# Editing an antibody Fv against a TOBE domain-containing protein

The surface this antibody covers is made of strands and loops of a TOBE domain-containing protein from Pseudomonadota. It offers charged side chains, small nonpolar ones and exposed backbone. The structures here are models, so every effect on binding is a prediction, not a measurement.

Target: MKSSARNQFKGTVSAIHSGAVNDQIELDVDGLKLVAIITQGSTQELGLQVGAPAIALIKSSSIILVTEEGDVRFSARNRVKGTVDAIHTGAVNTEVAIALPGGGALTAIVTNQSCDSLGLAVGVPVTGLFKASSVIIGVPA

Starting Fv: VH: EVQLLESGGGLVQPGGSLRLSCAASGFTFSNYGMGWVRQAPGKGLEWVSSISGSGGNTYYADSVKGRFTISRDNSKNTLYLQMNSLRAEDTAVYYCAKNGDGSRIKEFAYWGQGTLVTVSS VL: DIQMTQSPSSLSASVGDRVTITCRASQYIFDDLNWYQQKPGKAPKLLIYSATSLQSGVPSRFSGSGSGTDFTLTISSLQPEDFATYYCQQSKRVPATFGQGTKVEIK

Backbone model:
């Protein structure tokens, strides 16, 4: 499958927590836990079940990079830690590839100003933050 | 135009050490993950180790973990495999391989010709 | 670890034959399956990545199919240069693992 989303994570549904209108879907991707919030209708239409394969798509523009987390708690349910492995600077924005412990990568796009102010460089530890509602869940056909 | 040239193989006694090198050319070395894959005589392929483009992440097969160290020098376009505490079962042709995309470390798009390591009394 | 099982271990075929090699993964690997060709005394060469994608420079008579756990490499019309050993390999999870190989011999 091809998509404009720069981040595609292939994993297994590890939990489904039903709410009144929405469901929280937990996906295990080689030890990385990702969280999505989707409507109950979507859960039913996709036939999601614990143990089944699923794919998470996340746009690179939906990821916030932080370099110094401190004691701040974030409402974003996804906090993915890694190391900057590549930086590609464009005219306005910079694409940052982040190597993950499990062998995968997370790609984020930030402004050139943010790249400079955060001190982003190859080898720098970073955390990618993104909301559960920004995760699109797919299933193999 | 991608070229990978392994060197450093040879005959070594059990318990010995050896360092393999792989000289890379024809691509921007630091943009790609690299790996080592070995093949014992008359046997199939076995992944040994991989390293990300920056060198920040390294991965090892259980059979070599703690004995082998993968590293790279991006200023010299060279990949290394330091092999310590060698055993007879480490006898193989060792291939240097380039990953096909960025920092991915598990698919091997281009391969060197291999260097033979023989571990024998 | 994910084990990869190829079938058959060897086969004999004539030039022009359609050849099919199968590969089964012990766990669900989506489309993270690659195929390699290796001739005697030579390094492996990537043929197919992501189960179905043809590597640049590989002839169109090679094709890959399958997803999940069951995968197939097909050579639509075998040529003299295709007599080799073929390996499947999963790239979903560390450690990357190869099938045991399939030797394609001239009949």
């Amino acid at each position: 499958m091809k998509s404009s989303a720069r981040n595609q994570f292939k994993g297994t549904v590890s939990a489904i927590h039903s709410g009144a209108v929405n469901d929280q879907i937990e996906l295990d991707v080689d030890g990385l836990k990702l969280v999505a919030i989707i409507t109950q209708g979507s859960t039913q239409e996709l036939g999601l079940q614990v143990g089944a394969p699923a794919i998470a798509l996340i746009k690179s523009s939906s990821i916030i990079l932080v370099t110094e987390e401190g004691d701040v708690r974030f409402s974003a349910r996804n906090r993915v830690k890694g190391t900057v492995d590549a930086i590609h600077t464009g005219a306005v924005n910079t694409e940052v590839a982040i190597a993950l412990p499990g062998g995968g990568a997370l790609t984020a796009i930030v402004t050139n100003q943010s790249c400079d102010s955060l001190g982003l460089a190859v080898g720098v530890p970073v955390t990618g933050l993104f909301k559960a509602s920004s995760v699109i869940i797919g299933v193999p056909a | 135009e991608v070229q990978l040239l392994e060197s450093g193989g040879g005959l070594v006694q059990p318990g010995g050490s050896l360092r393999l090198s792989c000289a890379a050319s024809g691509f921007t070395f630091s943009n790609y993950g690299m790996g080592w894959v070995r093949q014992a005589p008359g046997k199939g392929l076995e992944w040994v180790s991989s390293i990300s483009g920056s060198g920040g992440n390294t991965y090892y097969a259980d059979s070599v973990k703690g004995r082998f160290t993968i590293s790279r020098d991006n200023s010299k376009n060279t990949l290394y495999l330091q092999m310590n505490s060698l055993r007879a079962e480490d006898t193989a042709v060792y291939y240097c391989a380039k990953n096909g995309d960025g920092s991915r470390i598990k698919e091997f798009a281009y391969w060197g010709q291999g260097t033979l390591v023989t571990v024998s009394s | 670890d994910i084990q990869m099982t190829q079938s058959p271990s060897s086969l004999s075929a004539s030039v022009g034959d359609r050849v099919t090699i199968t590969c089964r993964a012990s766990q669900y690997i989506f489309d993270d399956l690659n195929w390699y060709q290796q001739k005697p005394g030579k390094a492996p060469k990537l043929l197919i990545y992501s189960a179905t994608s043809l590597q640049s420079g590989v002839p169109s008579r090679f094709s890959g199919s399958g997803s999940g756990t069951d995968f197939t490499l097909t050579i639509s019309s075998l040529q003299p240069e295709d007599f080799a050993t073929y390996y499947c390999q999963q790239s979903k999870r560390v450690p990357a693992t190869f099938g045991q190989g399939t030797k394609v011999e001239i009949k």

Numbering is sequential along each chain. At the start, VH S52, S54 and S103 meet target D85, while VH Y59 hydrogen-bonds to the backbone of target L100 and G103. VL Y28 and F30 cover a patch around target P53 and P140. VL D31 and D32 form salt bridges with target K10, as VL K92 and R93 do with target D30.

Each variant is built from and compared with the incumbent, the best design so far.

## 1. VH K106R and VL V94T

With VH K106R and VL V94T, predicted binding is essentially unchanged. In CDR-H3, the lysine has no stable contact, whereas arginine hydrogen-bonds to the backbone of target G102. VL position 94 only grazes G102 as either residue. The new bond brings no evident gain, and the starting design remains the incumbent.

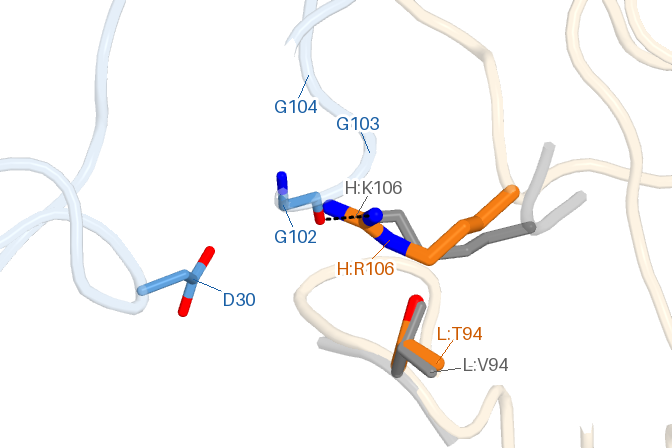
VH K106R and VL V94T near target D30 and G102–G104, with old side chains gray, new ones orange and target residues blue. Only one of the repeated predictions is pictured each time, with dashes for its possible hydrogen bonds; a bond that most other predictions lack is treated as absent in the text.

## 2. VH G53S and K106R

Pairing VH G53S with VH K106R leaves predicted binding about the same. Glycine in CDR-H2 only brushes target D85, while serine hydrogen-bonds to its side chain and backbone. The arginine now reaches the backbone of target G103. Such bonds may merely replace bonds to water, and neither edit is kept.

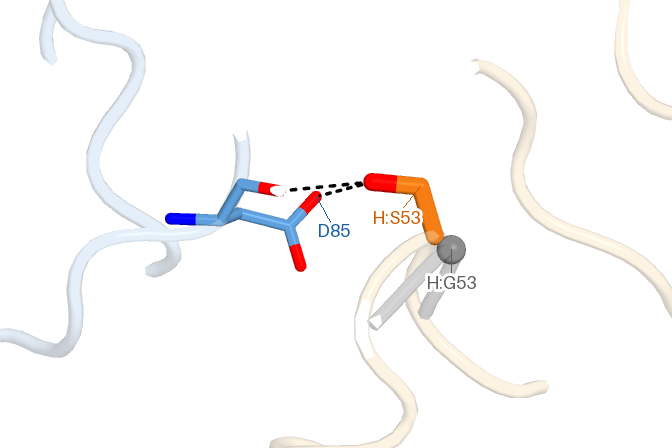
VH G53S beside target D85.

## 3. VL D32Y and R93Q

VL D32Y with VL R93Q reduces predicted binding. Tyrosine rests against target K10 without the aspartate's salt bridge, and glutamine trades the bridge to target D30 for a faint contact. VL K92 also loses its packing against K10, though VH Y59 gains some against target P101. Lost charge pairing is the likely cost, but the edits cannot be separated. The incumbent stays.

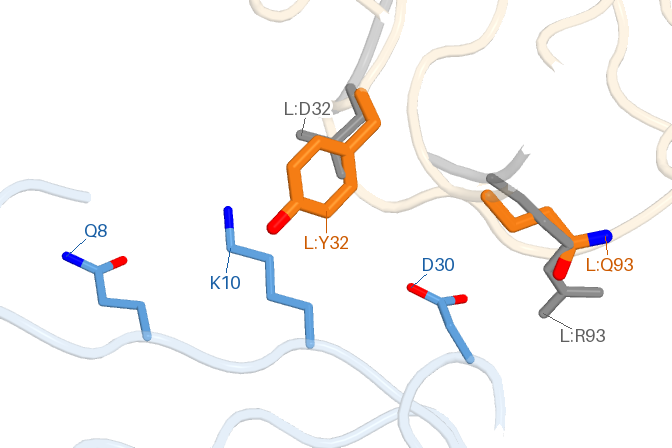
VL D32Y and R93Q with target Q8, K10 and D30.

## 4. VH G33A

VH G33A makes no appreciable difference to predicted binding. Neither glycine nor alanine at this CDR-H1 position holds a contact with the target, so the added methyl group seems tolerated but idle. It is not kept.

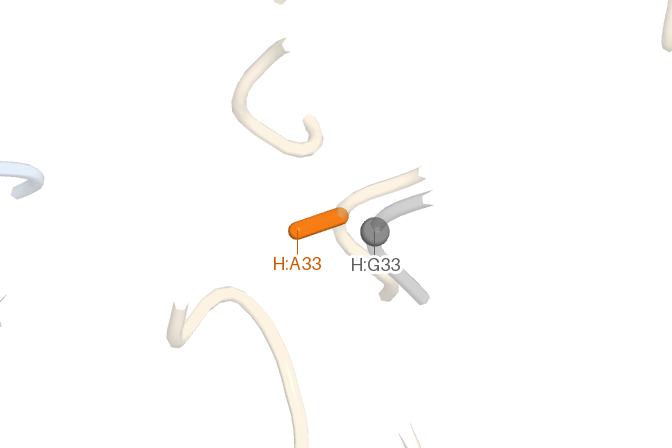
VH G33A, with no target residue close enough to draw.

## 5. VH S52D and VL Y28R

Predicted binding is greatly reduced by VH S52D with VL Y28R. The variant cannot be placed reliably on the target, so its contacts are unknown. The serine hydrogen-bonds to target D85, which an aspartate would probably repel, and the tyrosine offers target P53 and P140 a ring that arginine lacks. Either edit could be responsible, and both are dropped.

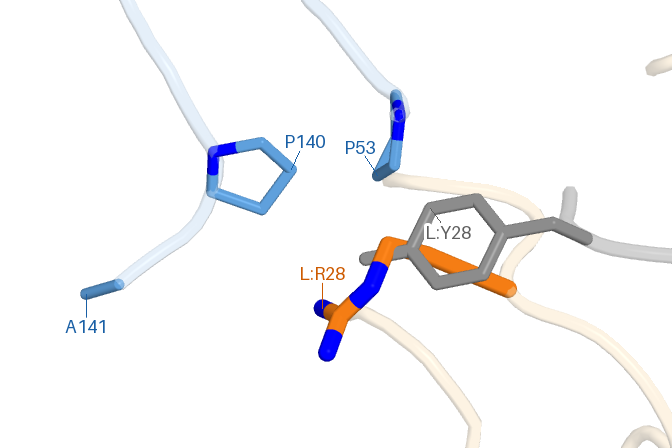
VL Y28R near target P53, P140 and A141.

## 6. VH S54D

On its own, VH S54D sharply reduces predicted binding. The serine sits against target D85 and hydrogen-bonds to it through both backbone and hydroxyl. With aspartate, no dependable pose emerges. Repulsion between neighboring carboxylates is a plausible cause, and the serine stays.

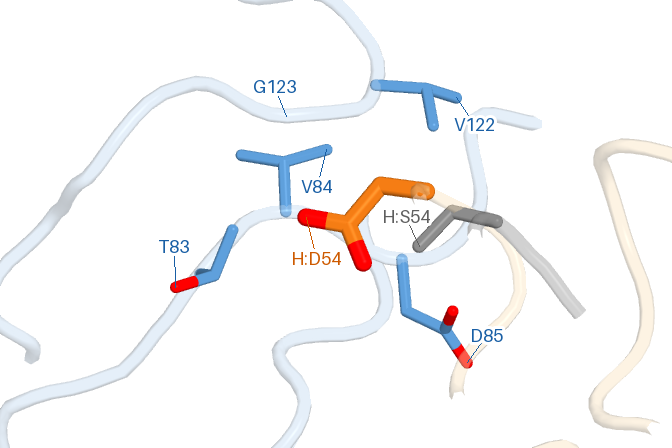
VH S54D with target T83–D85, V122 and G123.

## 7. VH G53D and N57D

Combining VH G53D and VH N57D leaves predicted binding greatly reduced, with no trustworthy pose. In the incumbent, the glycine skims target D85 and the asparagine skims target A99, L100 and P101. Negative charge probably suits neither an acidic neighbor nor a nonpolar patch, though each edit's share is unknown. Both are discarded.

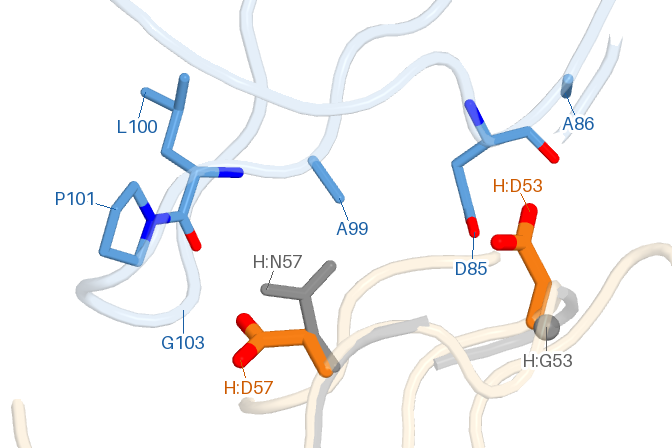
VH N57D and G53D, laid onto the earlier design's pose, near target D85, A86 and A99–P101.

## 8. VL D32S

The single edit VL D32S reduces predicted binding. The CDR-L1 salt bridge to target K10 gives way to a marginal contact. Both serine here and tyrosine in variant 3 lose the bridge, suggesting that the negative charge matters even with VL D31 next door. The aspartate is retained.

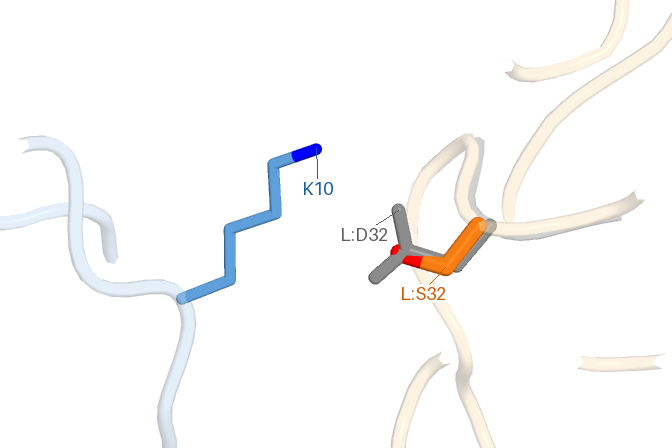
VL D32S beside target K10.

## 9. VL Y28I and F30I

With VL Y28I and F30I, predicted binding is greatly reduced. The original tyrosine lies against target P53 and P140, and the phenylalanine spreads across those prolines and target K10, G11, A54 and I55. The variant's placement is too uncertain to interpret. Isoleucine is hydrophobic but branched, so this patch may need a flat ring at one or both positions. The incumbent stands.

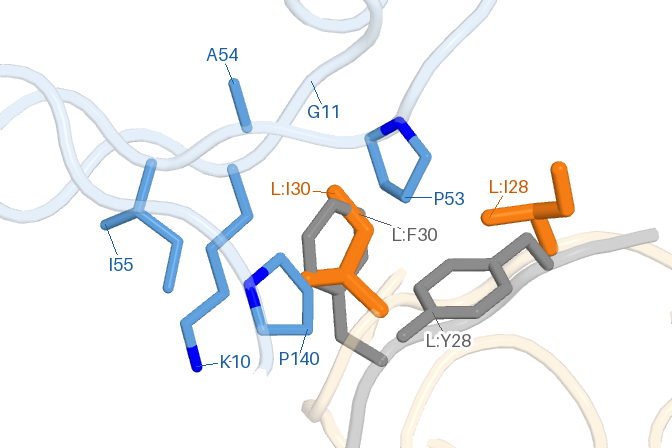
VL F30I and Y28I over target K10, G11, P53–I55 and P140.

## 10. VH S52Y

VH S52Y improves predicted binding. Serine only hydrogen-bonds to target D85. Tyrosine lies against target D85, A99 and G103 and hydrogen-bonds to the backbone of L100, G103 and G104, while VH Y59 gains a bond to the backbone of target P101. The ring appears to fill space beside small target residues and carry its hydroxyl to exposed backbone. This variant becomes the incumbent.

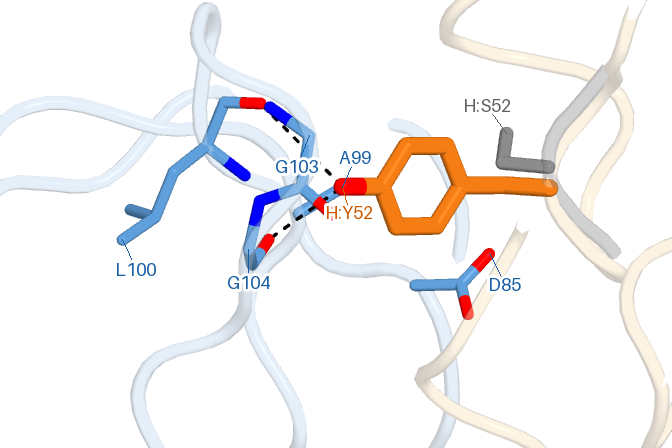
VH S52Y with target D85, A99, L100, G103 and G104.

## 11. VH Y52A

Predicted binding is reduced by VH Y52A. Alanine loses the tyrosine's packing and its bonds to the target backbone, keeping only a light touch on target D85. This supports a role for the large side chain without separating ring from hydroxyl. Tyrosine stays.

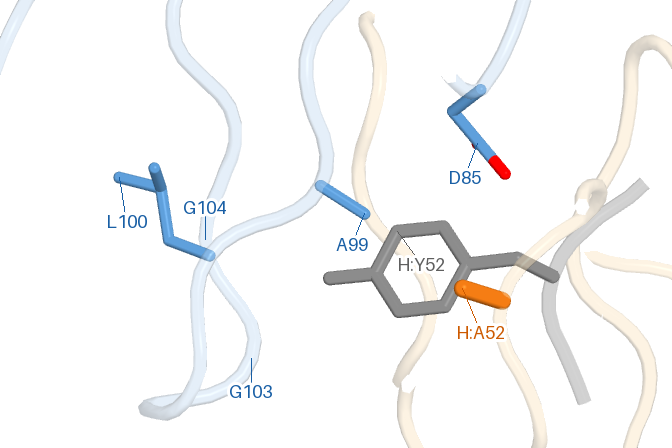
VH Y52A near target D85, A99, L100, G103 and G104.

## 12. VH Y52R and VL Y28D

VH Y52R together with VL Y28D strongly reduces predicted binding. Arginine still lies against target D85 and A99 and bonds to the G103 and G104 backbone, but shows no salt bridge to D85. It misses target L100, and VH Y59 loses its bonds to L100 and P101. Meanwhile, the VL aspartate leaves target P140 and hardly reaches P53. Both patches lose contacts, so neither edit can be singled out, and neither is kept.

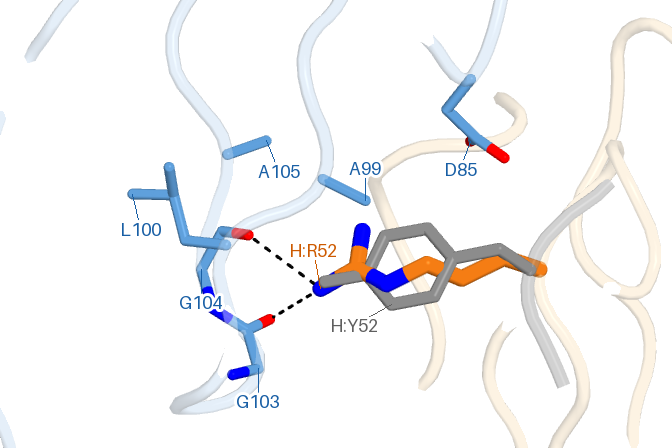
VH Y52R with target D85, A99, L100 and G103–A105.

## 13. VH G53S

Tested alone, VH G53S leaves predicted binding effectively unchanged. In this incumbent, the glycine backbone already hydrogen-bonds to target D85. Serine keeps that bond and adds others to the same residue, but as in variant 2, they bring no clear benefit. Glycine remains.

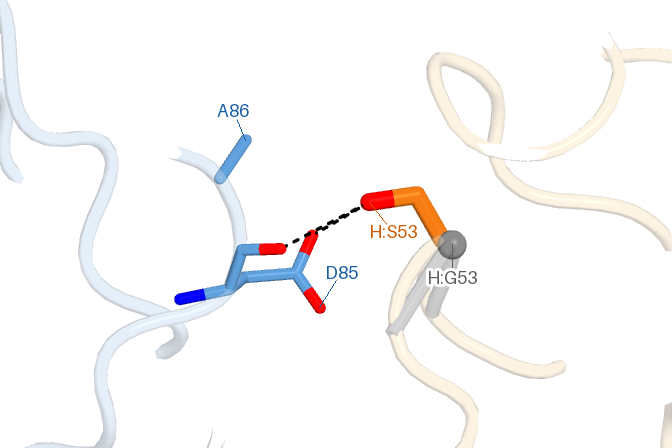
VH G53S beside target D85 and A86.

## 14. VH S54G

After VH S54G, predicted binding is about the same. The serine's side-chain contacts with target D85 disappear, the backbone bond survives, and VH N57 settles against target A99. The hydroxyl seems dispensable here, so the result for S54D more likely reflects the aspartate added than the serine lost. The incumbent is unchanged.

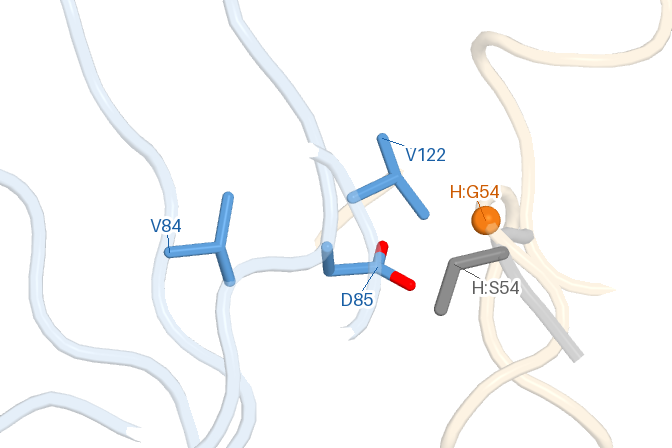
VH S54G near target V84, D85 and V122.

## 15. VH N57V and VL R93Y

VH N57V and VL R93Y together reduce predicted binding. The incumbent's asparagine hydrogen-bonds to the backbone of target L100, whereas valine only grazes A99, and VH Y59 loses its own bond to L100. In CDR-L3, tyrosine replaces the salt bridge to target D30 with a slight contact. Either change could account for the outcome, and both are set aside.

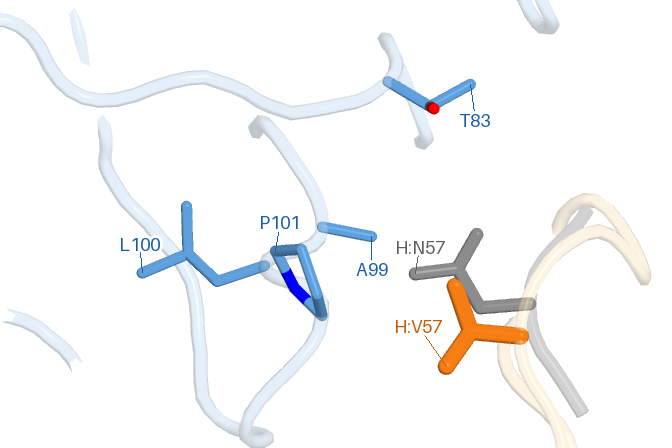
VH N57V near target T83 and A99–P101.

## 16. VH N57Y and VL V94T

Predicted binding is improved by VH N57Y with VL V94T. Tyrosine gives up the asparagine's bond to target L100 but lies along A99, L100 and P101, suggesting that broad packing, which valine lacked, can outweigh that bond. VL position 94 has no lasting contact before or after. The contacts point to the tyrosine, but no variant isolates it. Both edits pass into the new incumbent.

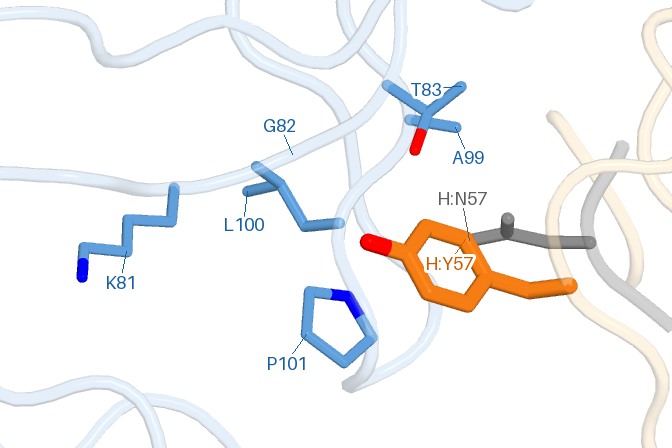
VH N57Y with target K81–T83 and A99–P101.

## 17. VH Y52P and G53S

With VH Y52P and G53S, predicted binding is reduced. Proline scarcely reaches target D85 and A99 and cannot donate the tyrosine's hydrogen bonds. Serine bonds to D85, but the backbone bond made by glycine is gone, as are the bonds from VH Y59 to target P101 and G103. Since G53S alone was neutral in variant 13, the proline is the likelier cause. The incumbent holds.

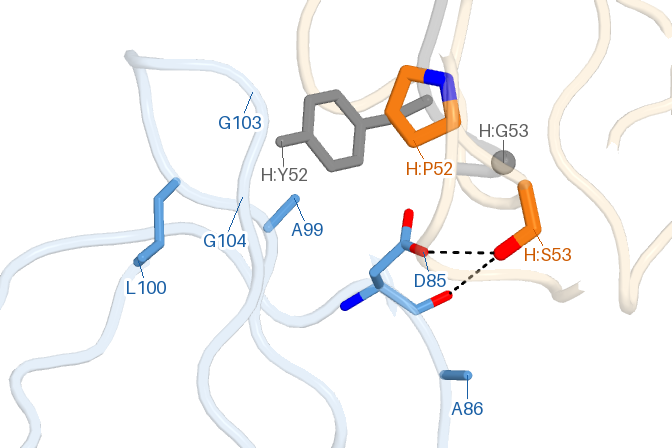
VH Y52P and G53S near target D85, A86, A99, L100, G103 and G104.

## The resulting design

The best design is variant 16, carrying VH S52Y, VH N57Y and VL V94T. Its predicted binding is improved over the start, and its modeled interface is moderately confident.

Final Fv: VH: EVQLLESGGGLVQPGGSLRLSCAASGFTFSNYGMGWVRQAPGKGLEWVSSIYGSGGYTYYADSVKGRFTISRDNSKNTLYLQMNSLRAEDTAVYYCAKNGDGSRIKEFAYWGQGTLVTVSS VL: DIQMTQSPSSLSASVGDRVTITCRASQYIFDDLNWYQQKPGKAPKLLIYSATSLQSGVPSRFSGSGSGTDFTLTISSLQPEDFATYYCQQSKRTPATFGQGTKVEIK

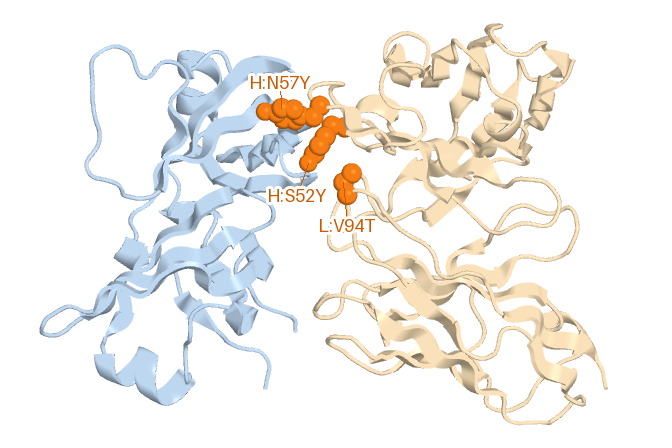
The final complex, with the target pale blue, the binder pale orange and side chains that differ from the start as orange spheres.

## What the predictions favor against this target

Along target A99–G104, the predictions favor tyrosines at VH 52, 57 and 59, whose rings cover small residues while those at 52 and 59 also bond to exposed backbone. The evidence is firmest at VH 52, where serine and alanine both do less well. Beside target D85, small neutral residues, glycine or serine, suit VH 53 and 54.

In VL, the predictions favor keeping aromatics at 28 and 30 over the patch around target P53 and P140. They also favor matched charges: acidic VL D31 and D32 facing target K10, and basic VL K92 and R93 facing target D30. Of these, only VL D32 is tested alone.

The changes to avoid are acidic residues in CDR-H2 near target D85, loss of the interface rings and broken salt bridges. Extra hydrogen bonds from VH 53 or 106 offer no clear predicted gain.